Nanobody variants against a cadherin domain of human Cadherin-23

The target was a cadherin domain of human Cadherin-23, a protein of the tip links in inner-ear hair cells. The site lay mostly on beta strands near the start of the domain and their adjoining loops, a surface of largely nonpolar residues with a few charged ones. The binder was a nanobody of 119 residues.

Target sequence: HNQPYSVRIPENTPVGTPIFIVNATDPDLGAGGSVLYSFQPPSQFFAIDSARGIVTVIRELDYETTQAYQLTVNATDQDKTRPLSTLANLAIIITDVQDMDPIF

Starting nanobody sequence: QVQLQESGGGLVQAGGSLRLSCAASGTISDNDLIGWYRQAPGKQREWVAGIFLSGSALYADFVKGRFTISRDNAKNTVFLQMNSLKPEDTAVYYCNRLRQGPETEFSPWGKGTQVTVSS

The two are predicted to dock like this:
Amino acid sequence: HNQPYSVRIPENTPVGTPIFIVNATDPDLGAGGSVLYSFQPPSQFFAIDSARGIVTVIRELDYETTQAYQLTVNATDQDKTRPLSTLANLAIIITDVQDMDPIF
Amino acid sequence: QVQLQESGGGLVQAGGSLRLSCAASGTISDNDLIGWYRQAPGKQREWVAGIFLSGSALYADFVKGRFTISRDNAKNTVFLQMNSLKPEDTAVYYCNRLRQGPETEFSPWGKGTQVTVSS
């Protein structure tokens, strides 16, 4: 559960695409219901749905510019009297696709 | 390893409906997201909709309630019901599986199924 998560996606992955899920099967990140997910700090290229932990692409990716992202997911229990937060690392690796652009 | 095959495309008048099928062979885990994507000529492939084994569905904003994704677990098949089709929906439609795990990658892309919407 302290193991970093990793996902590999091609640079042409469309904006809006779900690419990873911080799921309820990881007990260190909380089990359903009352947990809110966030990136700390927020990412300009990926968003995480606070309720379901679904990570999506929110900006066009470019392998030549950035080949990998290291993100920290915060899972915070909504218990108002007990601060229970868990952090997980997520590495998003961008793969190079169609690197042979025709000149026409 | 999962193989996915698209079918159900065709030519339809604007305002019409089509139902696409994505037949999967192989094992799909509970946390895999089976999705539909589309690519129009000269454009990048874009995500349309996705569904988990649990039946939870996700849609791109442009769908606006016109498409419904569903799953038949007994047949290992995902469907995309497309209603109120517009000429802008013309594209090759692909299904693919986003597998959760230490090395998450899309499955190999299939040939897709052509959807053509005439005005």

Every structure and binding effect described here was computed, and none was measured. Positions follow each chain in order, without an antibody numbering scheme. Each variant carried one edit to the nanobody and was compared with the incumbent, the best design up to that point.

In the starting model, the nanobody's L33 in CDR1 rested on target P18, and its framework W47 lay against target T17 and P18. From CDR2, F52 reached target I21 and I54, and L58 also touched I54. In CDR3, L98 met target I19, Q100 hydrogen-bonded to target N23, E105 formed a salt bridge with target R8, and F106 covered target P10 and T13.

1. The edit A to T at position 57, in CDR2, was predicted to be harmless, scoring about level with the starting design. Neither alanine nor threonine kept up a contact with the target. Threonine adds a hydroxyl and a branch, but these apparently had no partner within reach, even though the neighboring binder L58 was at the interface. The starting design remained the incumbent.

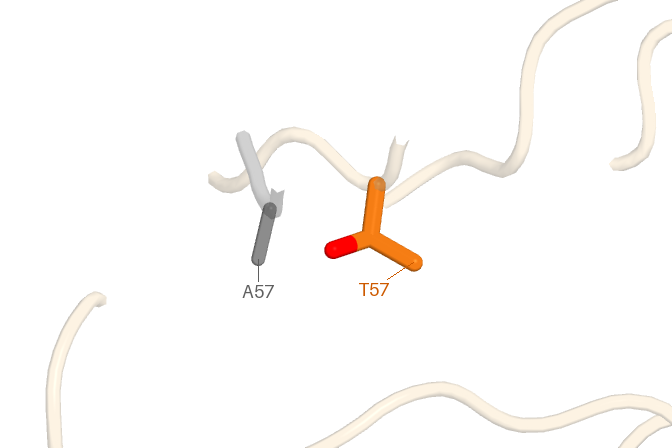
A to T at position 57, with the old side chain in gray and the new one in orange; target residues, blue in these close-ups, are too distant to be drawn here. The close-ups each come from a single predicted structure, whose polar contacts are dashed; a bond that most other predictions lack is treated as absent in the text.

2. With L to Y at position 33, in CDR1, the variant scored below the incumbent. Leucine had rested on target P18, a natural pairing of an aliphatic side chain with a proline ring. With tyrosine, the complex could not be modelled with confidence, so no new contacts could be assigned. The longer, rigid ring may have suited the space less well, but the model could not show this. L33 was kept.

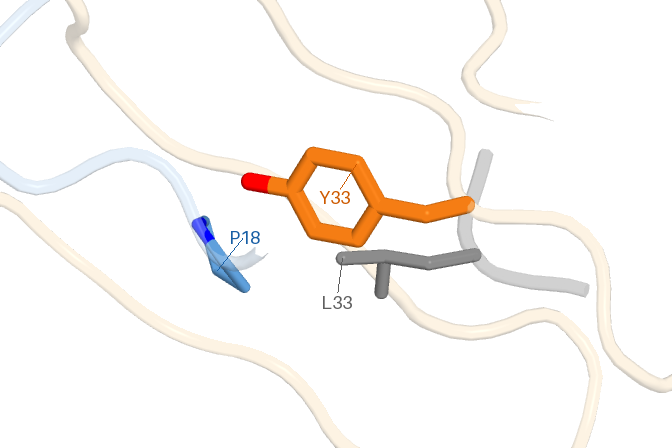
L to Y at position 33, shown with target P18.

3. Changing Q to F at position 100, in CDR3, made predicted binding much stronger. Glutamine had offered a hydrogen bond to target N23, whereas phenylalanine lay along target P18, I19, F20 and I21. Burying an aromatic ring against this nonpolar stretch was probably worth more than the polar contact it replaced. The interface shifted elsewhere too. Binder W47 and P102 gained backbone-to-backbone hydrogen bonds with target V15 and R8, respectively, and binder T104 settled against target I9, while binder L98 left target I19. The benefit may therefore have come partly from a reseating of the nanobody. This variant became the incumbent, and F100 was carried forward.

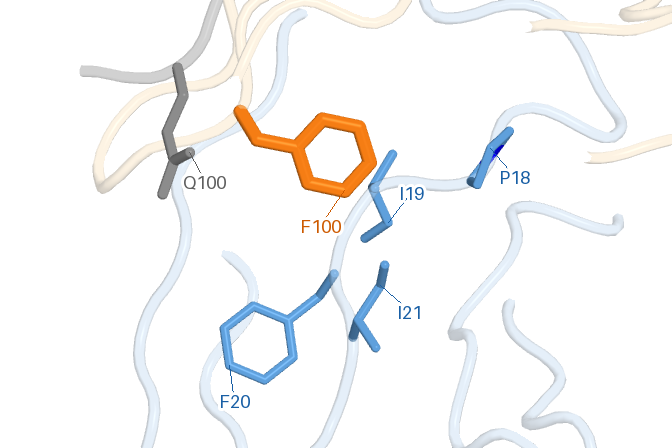
Q to F at position 100, with the old binder overlaid on the new pose beside target P18, I19, F20 and I21.

4. The variant with G to K at position 101, in CDR3, was far inferior by the score. Glycine had only grazed target V7, and lysine found no lasting partner. The damage appeared around it: binder F100 lost target F20, and both binder P102 and T104 lost their backbone hydrogen bonds with target R8. Glycine can adopt backbone angles that are costly for other residues, so it may have let the loop turn from the nonpolar patch into its pairing with the target strand. The incumbent was unchanged.

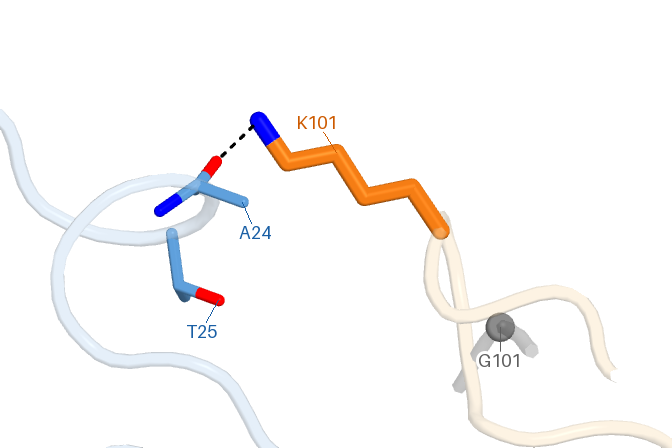
G to K at position 101, shown with target A24 and T25.

5. G to D at position 101 was predicted to be very harmful. In place of glycine's faint touch on target V7, aspartate gave a complex too uncertain for its contacts to be read. Since a negative side chain had now fared poorly alongside a positive one, the sign of the charge seemed an unlikely explanation, and the loss of glycine itself a more plausible one. The edit was dropped.

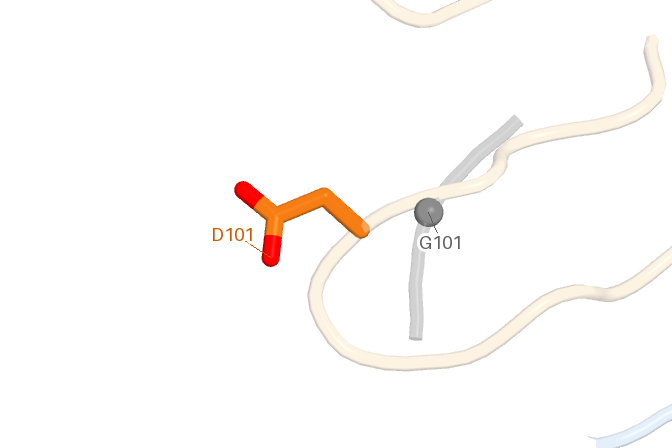
G to D at position 101, with no target residue near enough to be drawn.

6. For G to S at position 101, predicted binding was much weaker than the incumbent's. Serine held no regular contact with the target, where glycine had brushed V7, and the backbone hydrogen bond from binder P102 to target R8 disappeared. Serine is small and neutral, so neither great bulk nor charge was needed to disturb the loop. This supported the inference that the position depended on glycine's backbone freedom, and G101 stayed.

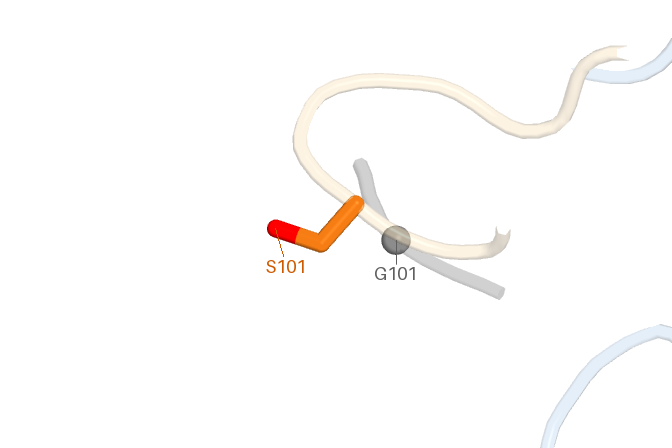
G to S at position 101, with no target residue in drawing range.

7. Replacing T with L at position 104, in CDR3, gave a variant that was superior by the score. Threonine had made a backbone hydrogen bond with target R8 and leaned on target I9. Leucine preserved both and also reached target I19. A longer, wholly nonpolar side chain seemed to fill the space between the isoleucines without pulling the main chain away from its partner strand. The variant became the incumbent, now carrying F100 and L104.

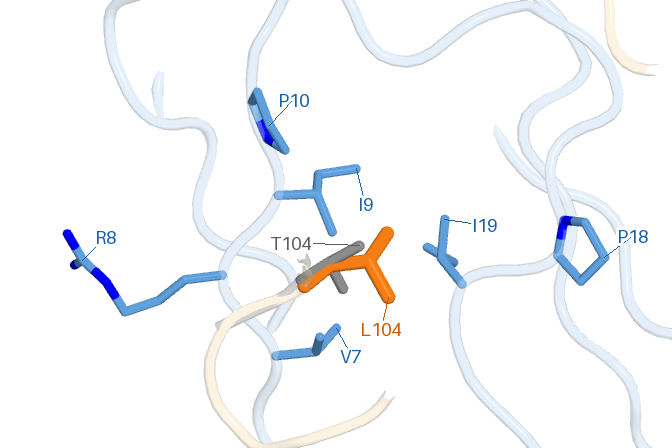
T to L at position 104, shown with target V7, R8, I9, P10, P18 and I19.

8. The edit G to L at position 101 scored below the new incumbent. Like glycine, leucine made only a glancing contact with target V7, so the contacts did not explain the decline. The penalty was milder than those for lysine, aspartate and serine, although those edits had been made before L104 was present. Charged, polar and nonpolar replacements had all fallen short, consistent with a need for glycine in the loop's backbone. G101 was retained.

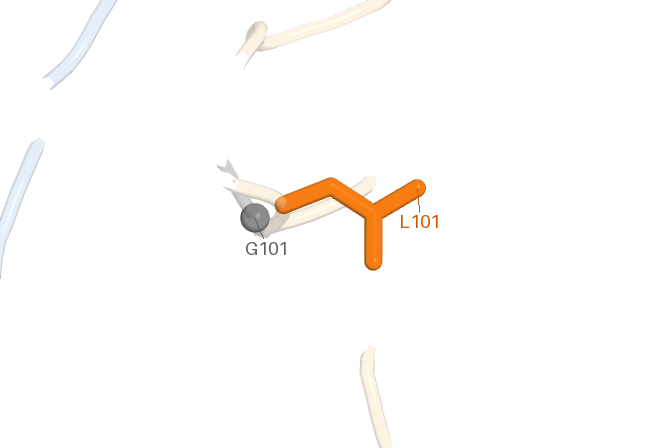
G to L at position 101, with no target residue close enough to appear.

9. F to S at position 100 left predicted binding far weaker. Phenylalanine had covered target P18, I19, F20 and I21, while serine kept no dependable hold on the target. Binder F106 also lost target T17, and a new contact between binder L104 and target V7 did not make up the difference. Together with the earlier glutamine, this suggested that a polar side chain left the patch without the nonpolar cover it needed. The incumbent kept F100.

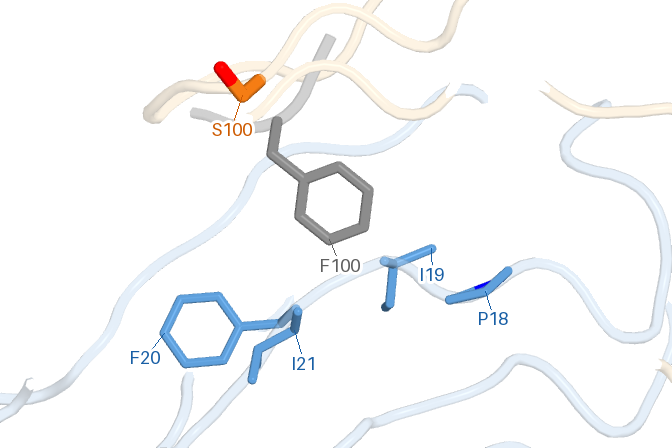
F to S at position 100, shown with target P18, I19, F20 and I21.

10. With L to W at position 104, the variant scored far below the incumbent. Tryptophan spread well beyond leucine's partners, touching target V7, I9, P10, T13, T17 and I19 and hydrogen-bonding to the backbone of I19. However, the backbone hydrogen bonds from binder positions 102 and 104 to target R8 were both gone, as were binder E103's packing and salt bridge with that arginine. The large indole probably pried the loop off the strand, and its wider footprint did not repay the loss. L104 stayed.

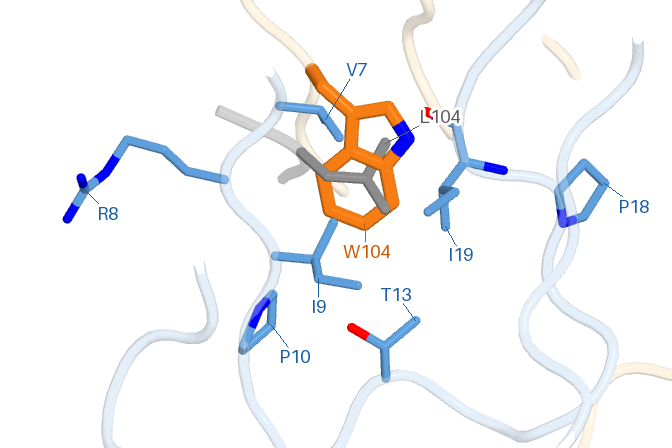
L to W at position 104, shown with target V7, R8, I9, P10, T13, P18 and I19.

11. The edit F to L at position 100 made no clear difference to predicted binding. Leucine held target I19 and I21 but gave up P18 and F20, and the salt bridge between binder E103 and target R8 also lapsed. An aromatic ring therefore appeared dispensable, provided a sizeable nonpolar side chain still met the isoleucines. That reading also fitted the poorer results for glutamine and serine. With no advantage to the variant, F100 remained.

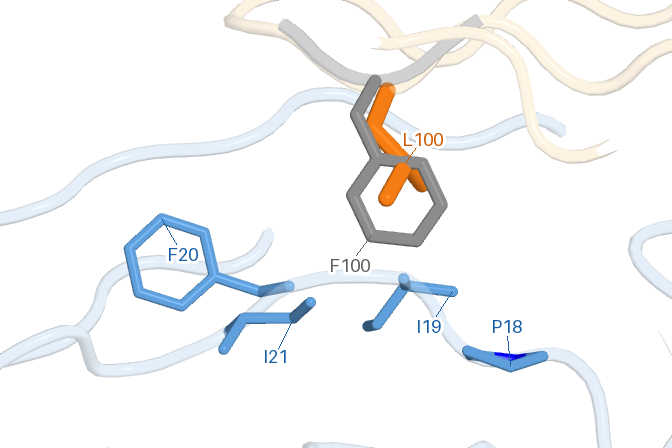
F to L at position 100, shown with target P18, I19, F20 and I21.

12. Changing L to Y at position 58, in CDR2, gave a variant that scored about the same as the incumbent. Leucine had sat against target P18 and I54. Tyrosine kept I54 and traded P18 for target R52. An aromatic ring can lie favorably along an arginine side chain, so the new contact may have roughly offset the lost one. The edit was not carried forward.

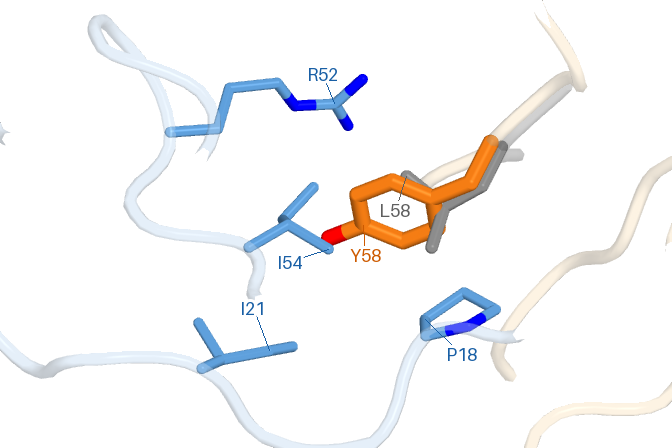
L to Y at position 58, shown with target P18, I21, R52 and I54.

13. L to F at position 104 was predicted to be harmful. Phenylalanine retained leucine's contacts with target I9 and I19 and added V7, P10 and T17, but the residue's backbone hydrogen bond with target R8 was lost. This resembled the tryptophan result, with a smaller ring and a smaller penalty. Both aromatic residues seemed to gain side-chain contact at the expense of main-chain pairing, and the incumbent stood.

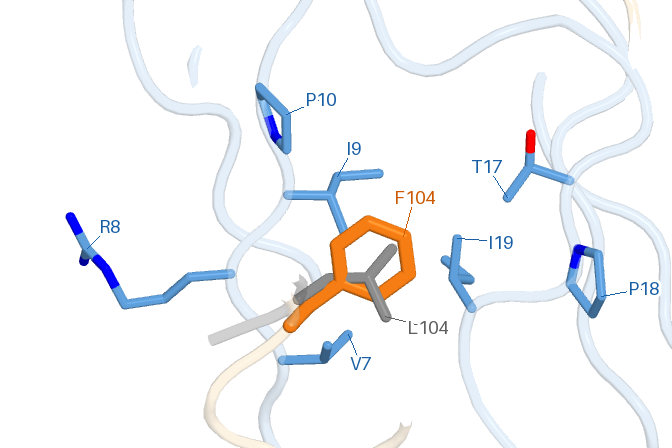
L to F at position 104, shown with target V7, R8, I9, P10, T17, P18 and I19.

14. The edit E to W at position 103, in CDR3, was predicted to be harmless, though it brought no gain. Glutamate had both lain against target R8 and formed a salt bridge with it. Tryptophan still lay against the arginine, without the charge pairing. Either the exposed salt bridge contributed little, or contact between the indole and the arginine compensated for it. E103 stayed in the incumbent.

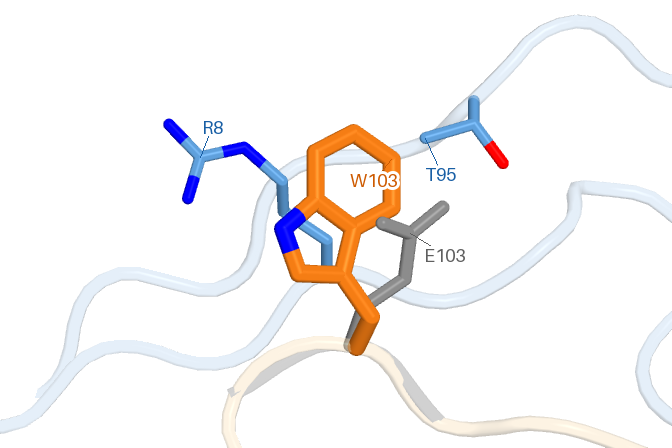
E to W at position 103, shown with target R8 and T95.

15. The variant with L to S at position 104 was inferior by the score. Serine kept the backbone hydrogen bond with target R8 and the contact with target I9, but it no longer reached I19, and binder F106 lost target T17. Its own contacts matched those of the earlier threonine. Small polar residues thus appeared to preserve the strand pairing while leaving nonpolar space unfilled, whereas aromatic ones filled it and disturbed the pairing. L104 was kept.

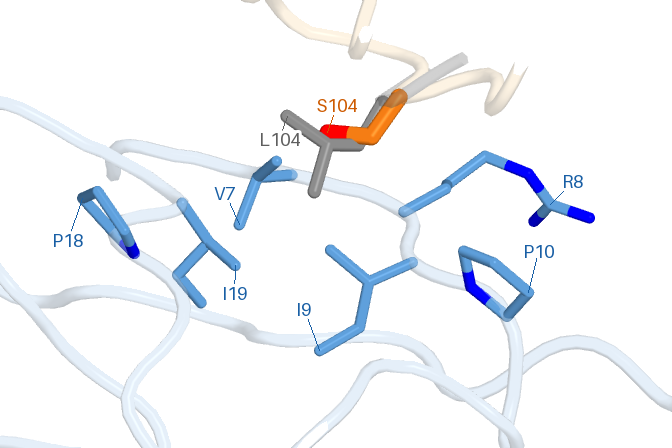
L to S at position 104, shown with target V7, R8, I9, P10, P18 and I19.

16. L to Y at position 33, this time on the incumbent carrying F100 and L104, gave weaker predicted binding. Tyrosine could now be placed, and it rested on target P18 just as leucine had, so the contacts offered no reason for the difference. Because the edit had scored lower in both backgrounds, the preference for leucine did not seem to depend on the CDR3 edits. L33 remained.

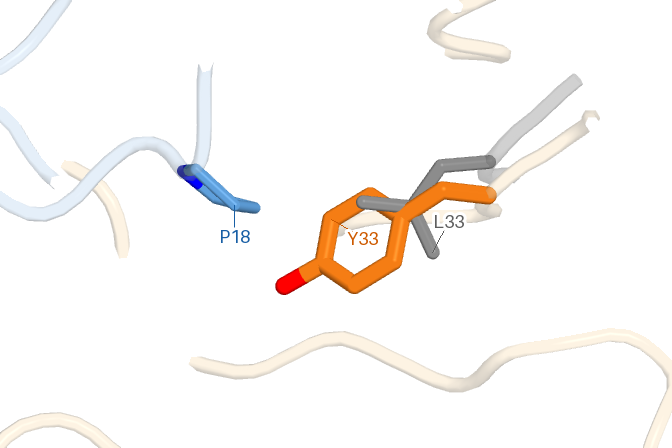
L to Y at position 33 in the binder carrying F100 and L104, shown with target P18.

The best design overall was variant 7, which combined Q to F at position 100 with T to L at position 104. It scored far above the starting design, and its interface was predicted with confidence.

Final nanobody sequence: QVQLQESGGGLVQAGGSLRLSCAASGTISDNDLIGWYRQAPGKQREWVAGIFLSGSALYADFVKGRFTISRDNAKNTVFLQMNSLKPEDTAVYYCNRLRFGPELEFSPWGKGTQVTVSS

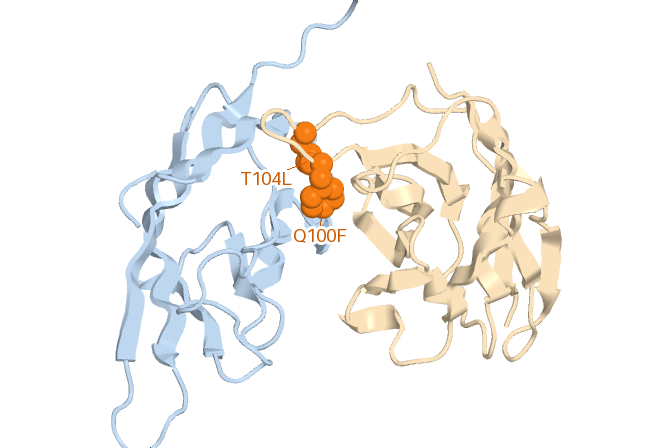
The whole final complex, with the target in pale blue, the binder in pale orange and the side chains that differ from the start as orange spheres.

Against this target, the predictions favored a CDR3 that paired its backbone with the strand at target R8, through binder P102 and L104, while covering the nearby nonpolar surface. Binder position 100 called for a sizeable hydrophobic side chain facing target I19 and I21, with phenylalanine and leucine about equal. Position 104 did best with leucine, long enough to reach target I9 and I19 yet apparently compact enough to preserve the pairing. Position 101 favored glycine over every replacement tried, despite its minimal contact.

The rest of the modelled interface came from binder L33 on target P18, L58 on P18 and I54, and F106 on P10, T13, P14 and T17. The framework contributed as well, with binder W47 bonded to the backbone of target V15 and lying over G16 to P18, binder Y37, R45 and W109 around target P14, and binder Q44 against target E60. F106 and these framework residues were not varied, so their preferences remained unknown. There was some latitude at binder positions 57, 58 and 103, which tolerated threonine, tyrosine and tryptophan, respectively.

The predictions argued against small or polar residues at binder positions 100 and 104, aromatic rings at 104, a side chain at 101 and tyrosine at 33. More broadly, they favored added nonpolar contact only where the loop's backbone stayed paired with the target strand.